# Nanobody design against an AsnC/Lrp ligand-binding domain

The target is a transcription regulator AsnC/Lrp ligand binding domain-containing protein from a Thorarchaeota archaeon.

Target sequence: MIVVKIFLTIKVEPNYTDTVLSQLRSFKEVSQTCLVDRGCYDIIAIIDVESFEDYRVFSVDTLAKLSHLEDYTSFITLGV

Starting nanobody (numbered sequentially, like the target): QVQLQESGGGLVQAGGSLRLSCAASGIILSLARGAWYRQTPGKQRERIAIILRDGTTDYVDSVKGRFTISRDDAKNTMYLQMNSLIPEDTAVYYCNLRLFGFYRPIHFWGRGTQVTVSS

Predicted starting complex, target first:
């Protein structure tokens, strides 16, 4: 089984970081999260899926459920 | 080419109502997160209402109960019904669409429509 890891950087609406962090941790695809003190983003998440198509679906459908997510950028890592 | 055109703004007395429209072309509204923002001179643009792809809505406290975001998929148009208007609602109102995607979301903005609430 191939594991695709995506490094997801997330910008959150002010005062909603804990809310979005909790929501992210509830998704099965999200294996790790951490808060970022500096830069233009608030949360880093590691997304583990079996394929790029699974990540595409996650990004389009699952991230779309987060009303307080302002922005994100994804980076492909290992496991392709 | 994606274009968003706001309409329905204008001058209204306090206590009155307006309905803003955002007609979209080049994009299917139901595939995007929709939102209304407003901005007064010298202040940051504030997101006041959202409608998610599944139809779930959310509002900032200052407009909750008075404003309603909706969309008509057949007309590919998003709306903001604004009731019980107060002078503090005076602003330029912008419609916004966000497409979620693999690398990052894509944002589309209208050019804005002025709403002025007189006392």
């Amino acid at each position: 089984m191939i594991v695709v890891k995506i490094f997801l950087t997330i910008k959150v609406e002010p005062n909603y970081t804990d809310t979005v962090l909790s929501q992210l941790r509830s998704f099965k695809e999200v294996s790790q999260t951490c808060l970022v003190d500096r830069g233009c983003y608030d949360i880093i998440a590691i997304i583990d899926v079996e394929s790029f198509e699974d990540y595409r679906v996650f990004s389009v459908d699952t991230l779309a459920k987060l009303s307080h997510l302002e922005d994100y950028t994804s980076f492909i890592t290992l496991g392709v | 080419q994606v274009q968003l055109q706001e309409s329905g703004g204008g001058l209204v007395q306090a206590g009155g109502s307006l309905r803003l429209s955002c007609a979209a072309s080049g994009i299917i509204l139901s595939l995007a997160r929709g939102a209304w923002y407003r901005q007064t001179p010298g202040k940051q643009r504030e997101r006041i209402a959202i409608i998610l792809r599944d139809g779930t809505t959310d509002y900032v406290d200052s407009v909750k109960g008075r404003f309603t975001i909706s969309r008509d998929d057949a007309k590919n148009t998003m709306y903001l019904q604004m009731n019980s208007l107060i002078p503090e609602d005076t602003a330029v109102y912008y419609c916004n669409l966000r497409l979620f995607g693999f690398y990052r979301p894509i944002h589309f903005w209208g050019r804005g429509t002025q709403v002025t609430v007189s006392s």

All structures and effects here come from comparing computer-predicted interfaces, not from measurement.

## 1. Phe102Trp

Phe102Trp is predicted to be unfavorable for binding. In CDR3, Phe102 rests against target Phe52, Tyr55, Arg56 and Ile76, while its backbone hydrogen-bonds to Tyr55 and Ser74. The variant has no reliable modelled pose, perhaps because the larger indole crowds this site.

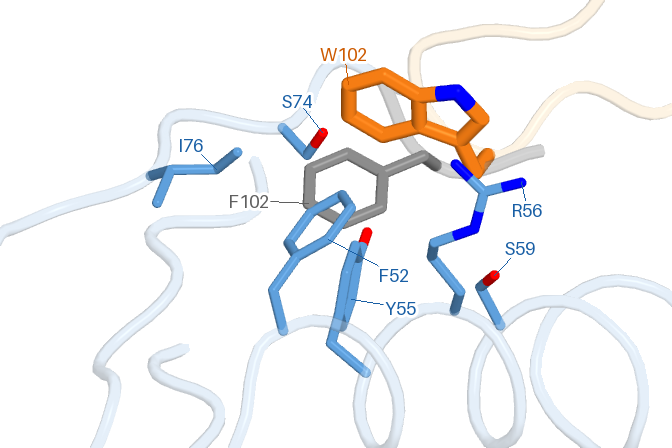
Phe102Trp near target Phe52, Tyr55, Arg56 and Ile76, with the old side chain gray, the new one orange and target residues blue. In every panel, a dashed line is a polar contact in that particular model; a bond that most other predictions lack is treated as absent in the text.

## 2. Arg53Val

The Arg53Val variant's predicted affinity falls sharply. Arg53, in CDR2, forms a salt bridge with target Asp61 and hydrogen-bonds to the Val60 backbone. Valine's short hydrocarbon side chain can do neither, which probably explains why the binder cannot be placed with confidence.

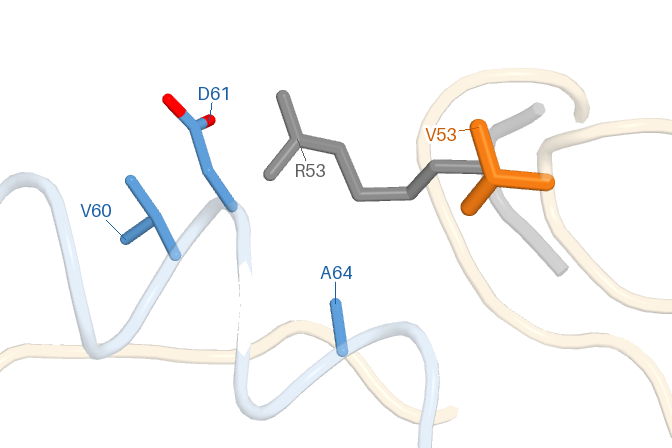
Arg53Val beside target Val60, Asp61 and Ala64.

## 3. Arg53Gly

Arg53Gly gets a computed verdict of a large loss. Glycine also gives up the links to target Val60 and Asp61, and no dependable pose emerges. The shared problem seems to be the missing charged group, rather than valine's branched shape.

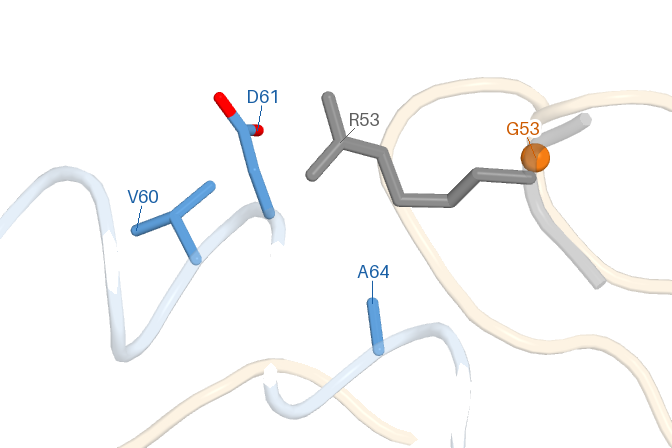
Arg53Gly laid onto the incumbent's pose, by target Val60, Asp61 and Ala64.

## 4. Asp58Thr

With Asp58Thr, the binder is predicted to bind much less tightly. Asp58 in CDR2 only grazes target Ser67 and His68, yet the variant's placement becomes uncertain. Such light contact does not explain the loss.

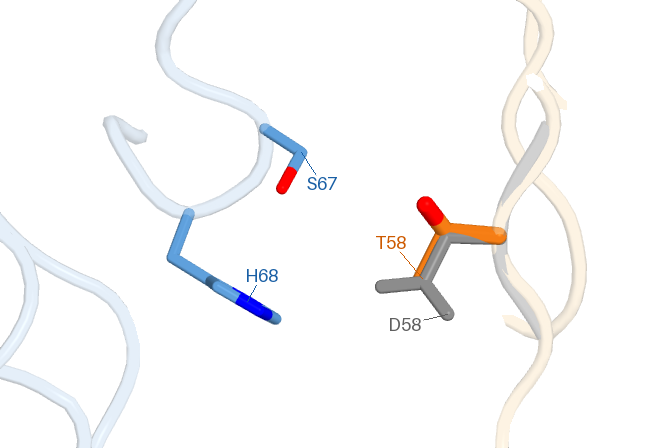
Asp58Thr laid onto the incumbent's pose, near target Ser67 and His68.

## 5. Tyr103His/Pro105Glu

For Tyr103His/Pro105Glu, the predicted effect on binding is strongly unfavorable. In CDR3, Tyr103 pairs backbone to backbone with target Ser74, and Pro105 lies against Asp71 and Tyr72 of the same strand. The variant lacks a trustworthy pose. Glutamate may be repelled by target Glu70 and Asp71, but the effects of the two substitutions cannot be separated.

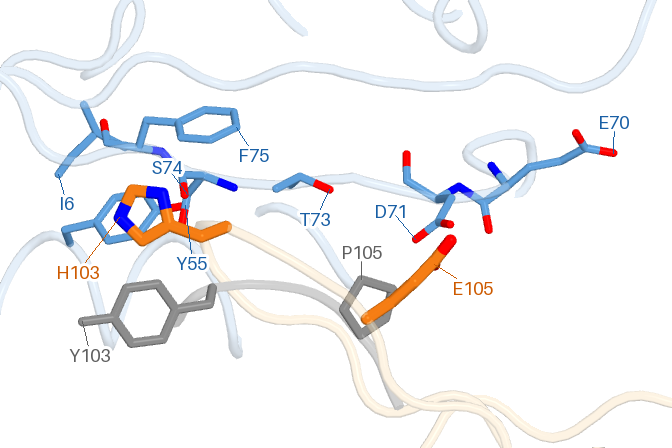
Tyr103His/Pro105Glu laid onto the incumbent's pose, along target Glu70, Asp71, Thr73 and Ser74.

## 6. Phe100Trp

The Phe100Trp variant's modelled affinity drops steeply. Phe100 in CDR3 nestles among target Val60, Leu63, Ala64 and Tyr72, a largely hydrophobic pocket between helix and strand. With tryptophan no convincing pose is found, suggesting little room for a bigger ring system.

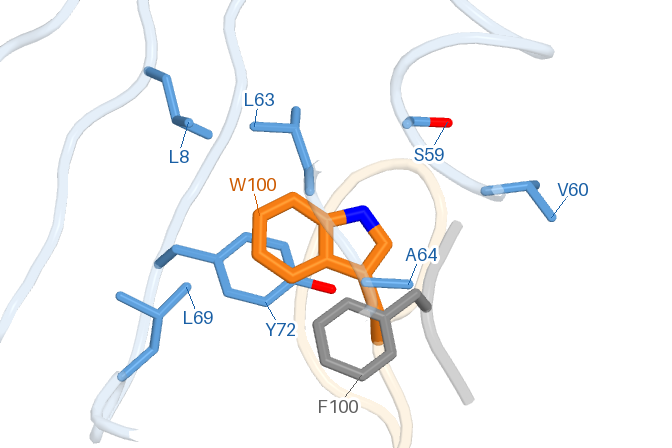
Phe100Trp among target Val60, Leu63, Ala64 and Tyr72.

## 7. Gly101Thr

Gly101Thr registers as a predicted gain and becomes the incumbent. The backbone of this CDR3 residue keeps its hydrogen bond to target Tyr72 but loses the one to Ser59. Elsewhere, binder Arg33 gains hydrogen bonds to the backbone of target Ala64 and Leu66, while binder Arg98 releases the Glu70 backbone. Threonine adds no contact itself, so it may help by restricting a flexible loop and reseating the binder.

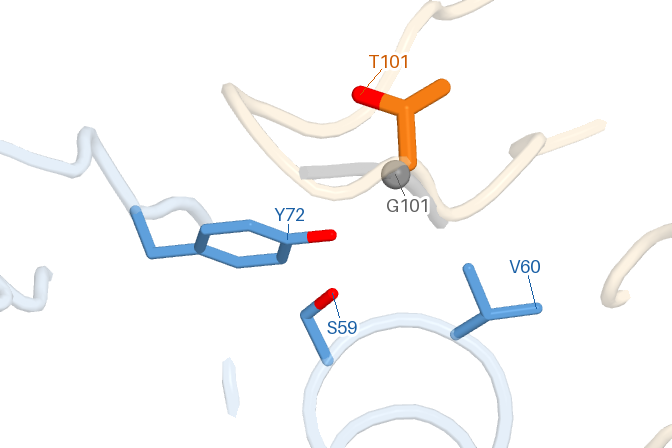
Gly101Thr near target Ser59, Val60 and Tyr72.

## 8. Arg53Ser

With Arg53Ser, the binder appears to bind far less tightly in the prediction. Arginine's salt bridge to target Asp61 and its contacts with Val60 vanish, and serine finds no lasting partner. Binder Phe100 also slips off Val60. Polarity without reach or charge seems insufficient here.

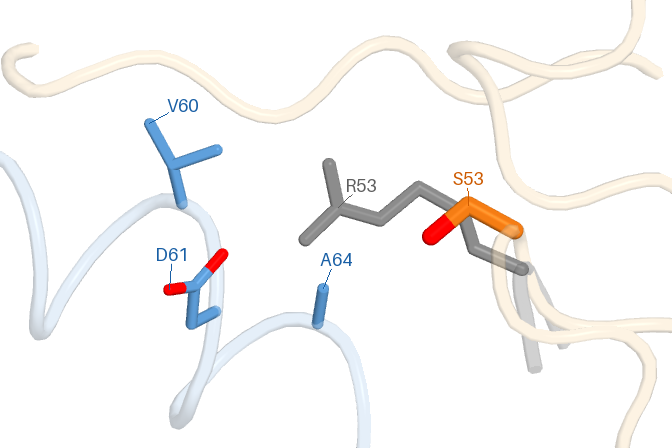
Arg53Ser beside target Val60, Asp61 and Ala64.

## 9. Phe100Glu/Thr101Ile

The computed call on Phe100Glu/Thr101Ile is strongly unfavorable. The incumbent's Phe100 fills the hydrophobic pocket and its Thr101 backbone bonds to target Tyr72, whereas the variant has no settled pose. Burying a carboxylate by target Val60 and Leu63 is probably costly, although isoleucine may contribute too.

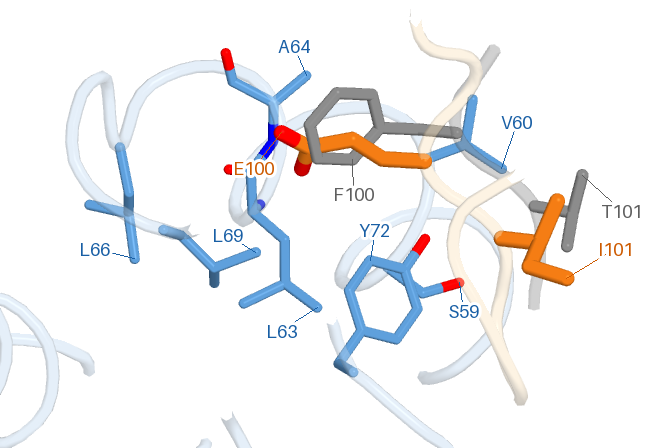
Phe100Glu/Thr101Ile laid onto the incumbent's pose, among target Val60, Leu63, Ala64 and Tyr72.

## 10. Arg33Gln/Phe102Met

The Arg33Gln/Phe102Met variant's predicted affinity increases, making it the incumbent. In CDR1, Gln33 preserves arginine's hydrogen bonds to the backbone of target Ala64 and Leu66 but drops its contacts with Ser67. Met102 retains the backbone bonds and still lies against target Tyr55 and Arg56, though no longer Phe52 or Ile76. Binder Arg98 regains the target's Glu70 backbone.

Flexible methionine may suit a site that tryptophan seems to crowd, and a neutral amide can supply the bonds at 33. Neither substitution appears alone, so the credit belongs to the pair.

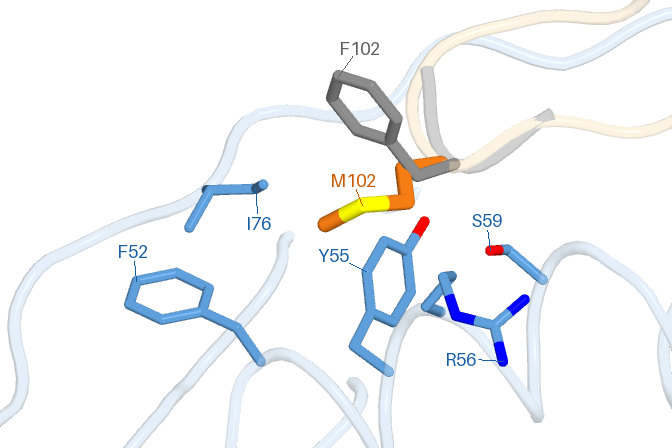
Phe102Met near target Phe52, Tyr55, Arg56 and Ile76.

## 11. Phe100Leu

Phe100Leu comes out as a predicted loss. Leucine still touches target Leu63, Ala64 and Tyr72 but misses Val60, and binder Gln33 loses its bond to the Leu66 backbone. The smaller side chain probably underfills the pocket.

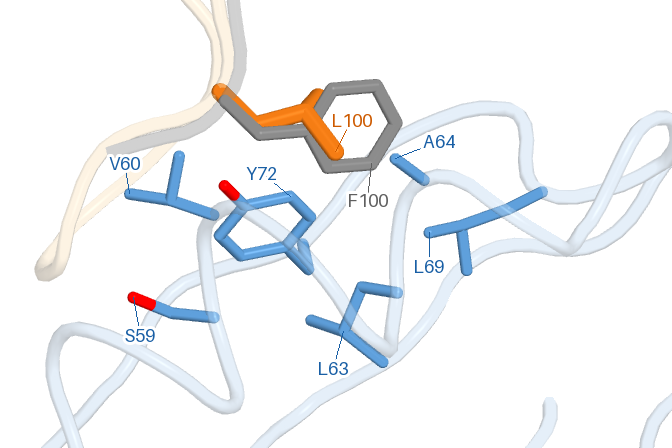
Phe100Leu among target Val60, Leu63, Ala64 and Tyr72.

## 12. Leu52Tyr/Arg104Phe

With Leu52Tyr/Arg104Phe, the binder is expected to bind much more weakly. Leu52 in CDR2 sits against target Lys65 and Ser67, while Arg104 in CDR3 merely brushes Tyr72 and Thr73. The variant cannot be positioned reliably. Tyrosine may be too bulky at 52, but either substitution could be responsible.

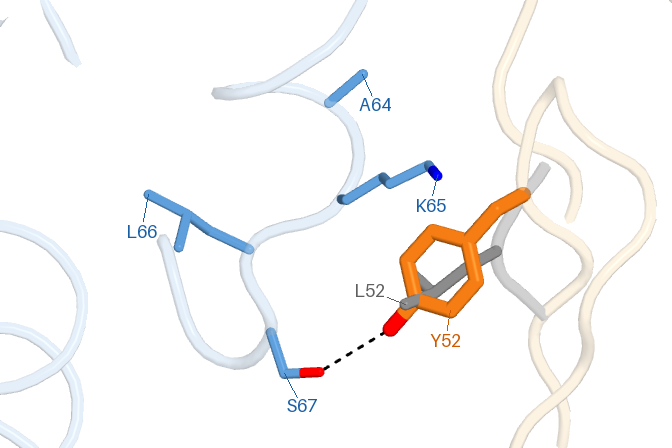
Leu52Tyr near target Ala64, Lys65, Leu66 and Ser67.

## 13. Leu52Thr

Leu52Thr is judged strongly unfavorable for predicted binding. Leucine's snug contact with target Lys65 and Ser67 gives way to a faint touch on Ala64 and Lys65. Threonine is shorter and more polar, and probably cannot cover the spot where the target's helix turns into a loop.

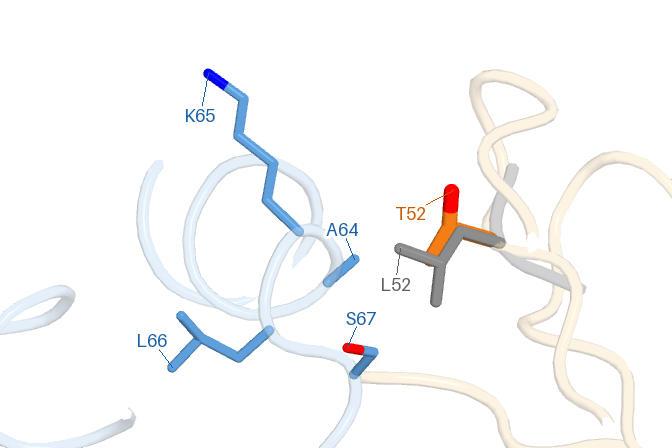
Leu52Thr near target Ala64, Lys65, Leu66 and Ser67.

## 14. Arg98Tyr

The Arg98Tyr variant's computed affinity decreases greatly. Arg98 in CDR3 hydrogen-bonds to the backbone of target Leu69 and Glu70, whereas tyrosine only skims the stretch from Leu69 to Tyr72. Binder Gln33 also loses its bond to target Ala64. A rigid phenol seems a poor replacement for a flexible guanidinium that can donate to backbone carbonyls.

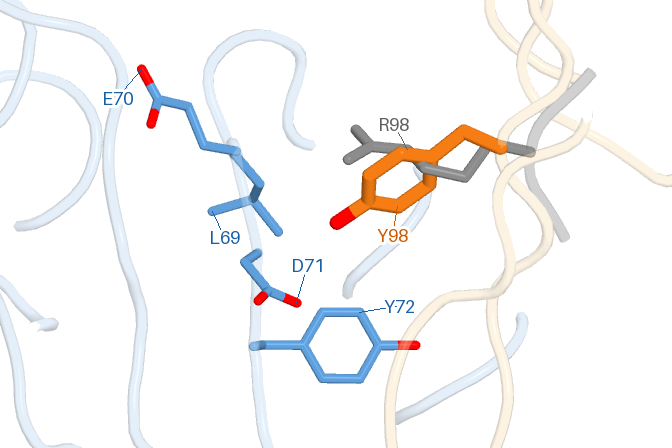
Arg98Tyr alongside target Leu69, Glu70, Asp71 and Tyr72.

## 15. Arg53Lys

Arg53Lys earns a neutral predicted verdict, and the incumbent stays. Lysine reproduces both the salt bridge to target Asp61 and the hydrogen bond to the Val60 backbone. Set beside valine, glycine and serine, this suggests that the position needs a long, positively charged side chain, not arginine specifically.

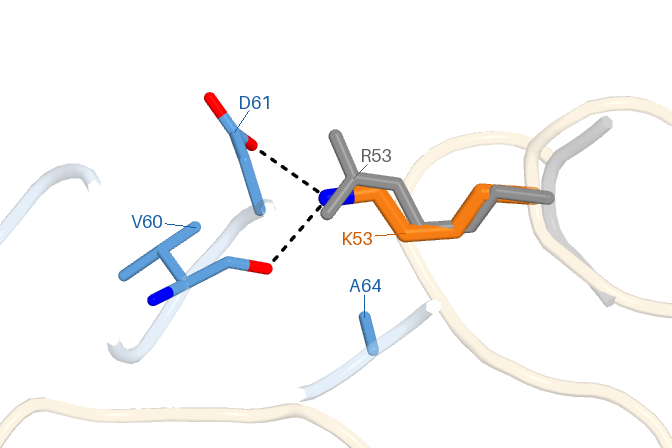
Arg53Lys beside target Val60, Asp61 and Ala64.

## 16. Phe100His

With Phe100His, modelled binding is far weaker. Histidine stays against target Leu63, Ala64 and Tyr72 and adds hydrogen bonds to Ser59 and Tyr72. However, it loses target Val60, and binder Gln33 lets go of Ala64 and Leu66. The new polar bonds apparently cannot repay the lost hydrophobic fit.

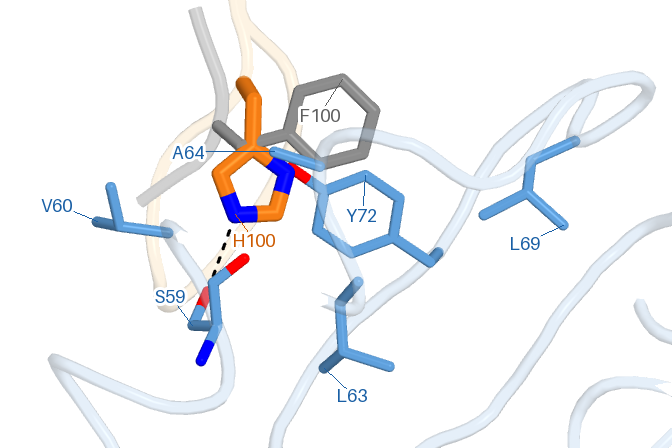
Phe100His among target Ser59, Val60, Leu63, Ala64 and Tyr72.

## 17. Pro105Leu

The predicted call on Pro105Leu is favorable, and it becomes the incumbent. Pro105 contacts only target Tyr72 at this stage, while leucine lies against both Asp71 and Tyr72 and forms a backbone-to-backbone hydrogen bond with Tyr72. Binder His107 takes over the bond to the target's Glu70 backbone from Arg98. Proline has no backbone NH, so replacing it plausibly extends CDR3's pairing with the target strand.

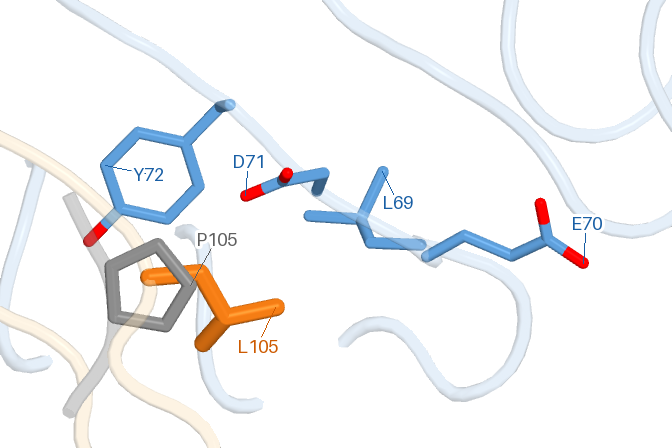
Pro105Leu alongside target Leu69, Glu70, Asp71 and Tyr72.

## The best design

The best design carries Arg33Gln/Gly101Thr/Phe102Met/Pro105Leu. It is predicted to bind far better than the starting nanobody, with a confidently modelled interface.

Final sequence: QVQLQESGGGLVQAGGSLRLSCAASGIILSLAQGAWYRQTPGKQRERIAIILRDGTTDYVDSVKGRFTISRDDAKNTMYLQMNSLIPEDTAVYYCNLRLFTMYRLIHFWGRGTQVTVSS

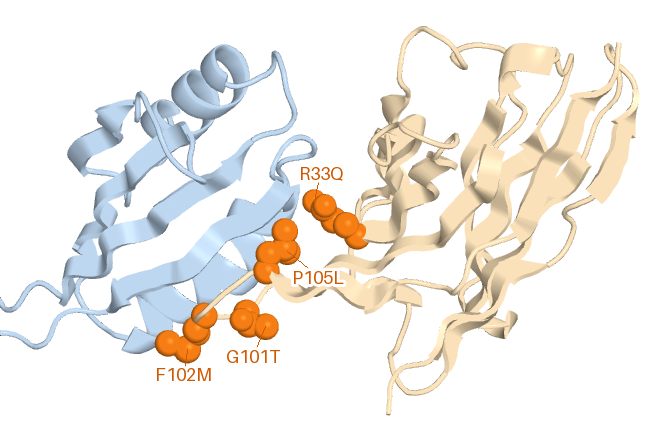
The final complex, with the target pale blue, the binder pale orange and side chains that differ from the start as orange spheres.

## What this target wants

The predictions favor a CDR3 whose backbone bonds along the target strand at Tyr72 and Ser74, using binder residues 101 to 103 and 105. Threonine is preferred to glycine at 101, and leucine to proline at 105. Phenylalanine at binder position 100 best fits the pocket of target Val60, Leu63, Ala64, Leu69 and Tyr72. Methionine at 102 suits target Tyr55 and Arg56, at least when accompanied by Gln33.

Around this core, the models favor arginine or lysine at binder position 53 for target Asp61, and leucine at 52 against Ser67. Binder Gln33 and Arg98 supply hydrogen bonds to the target backbone between Ala64 and Leu69. Binder Arg47, which forms a salt bridge with target Glu13, and Ile50, against Ser67, are never varied.

In the binder, the predictions argue against tryptophan at 100 or 102, smaller or polar residues at 100, short uncharged residues at 53, threonine at 52 and tyrosine at 98. They also favor keeping Asp58, despite its slight contact with the target.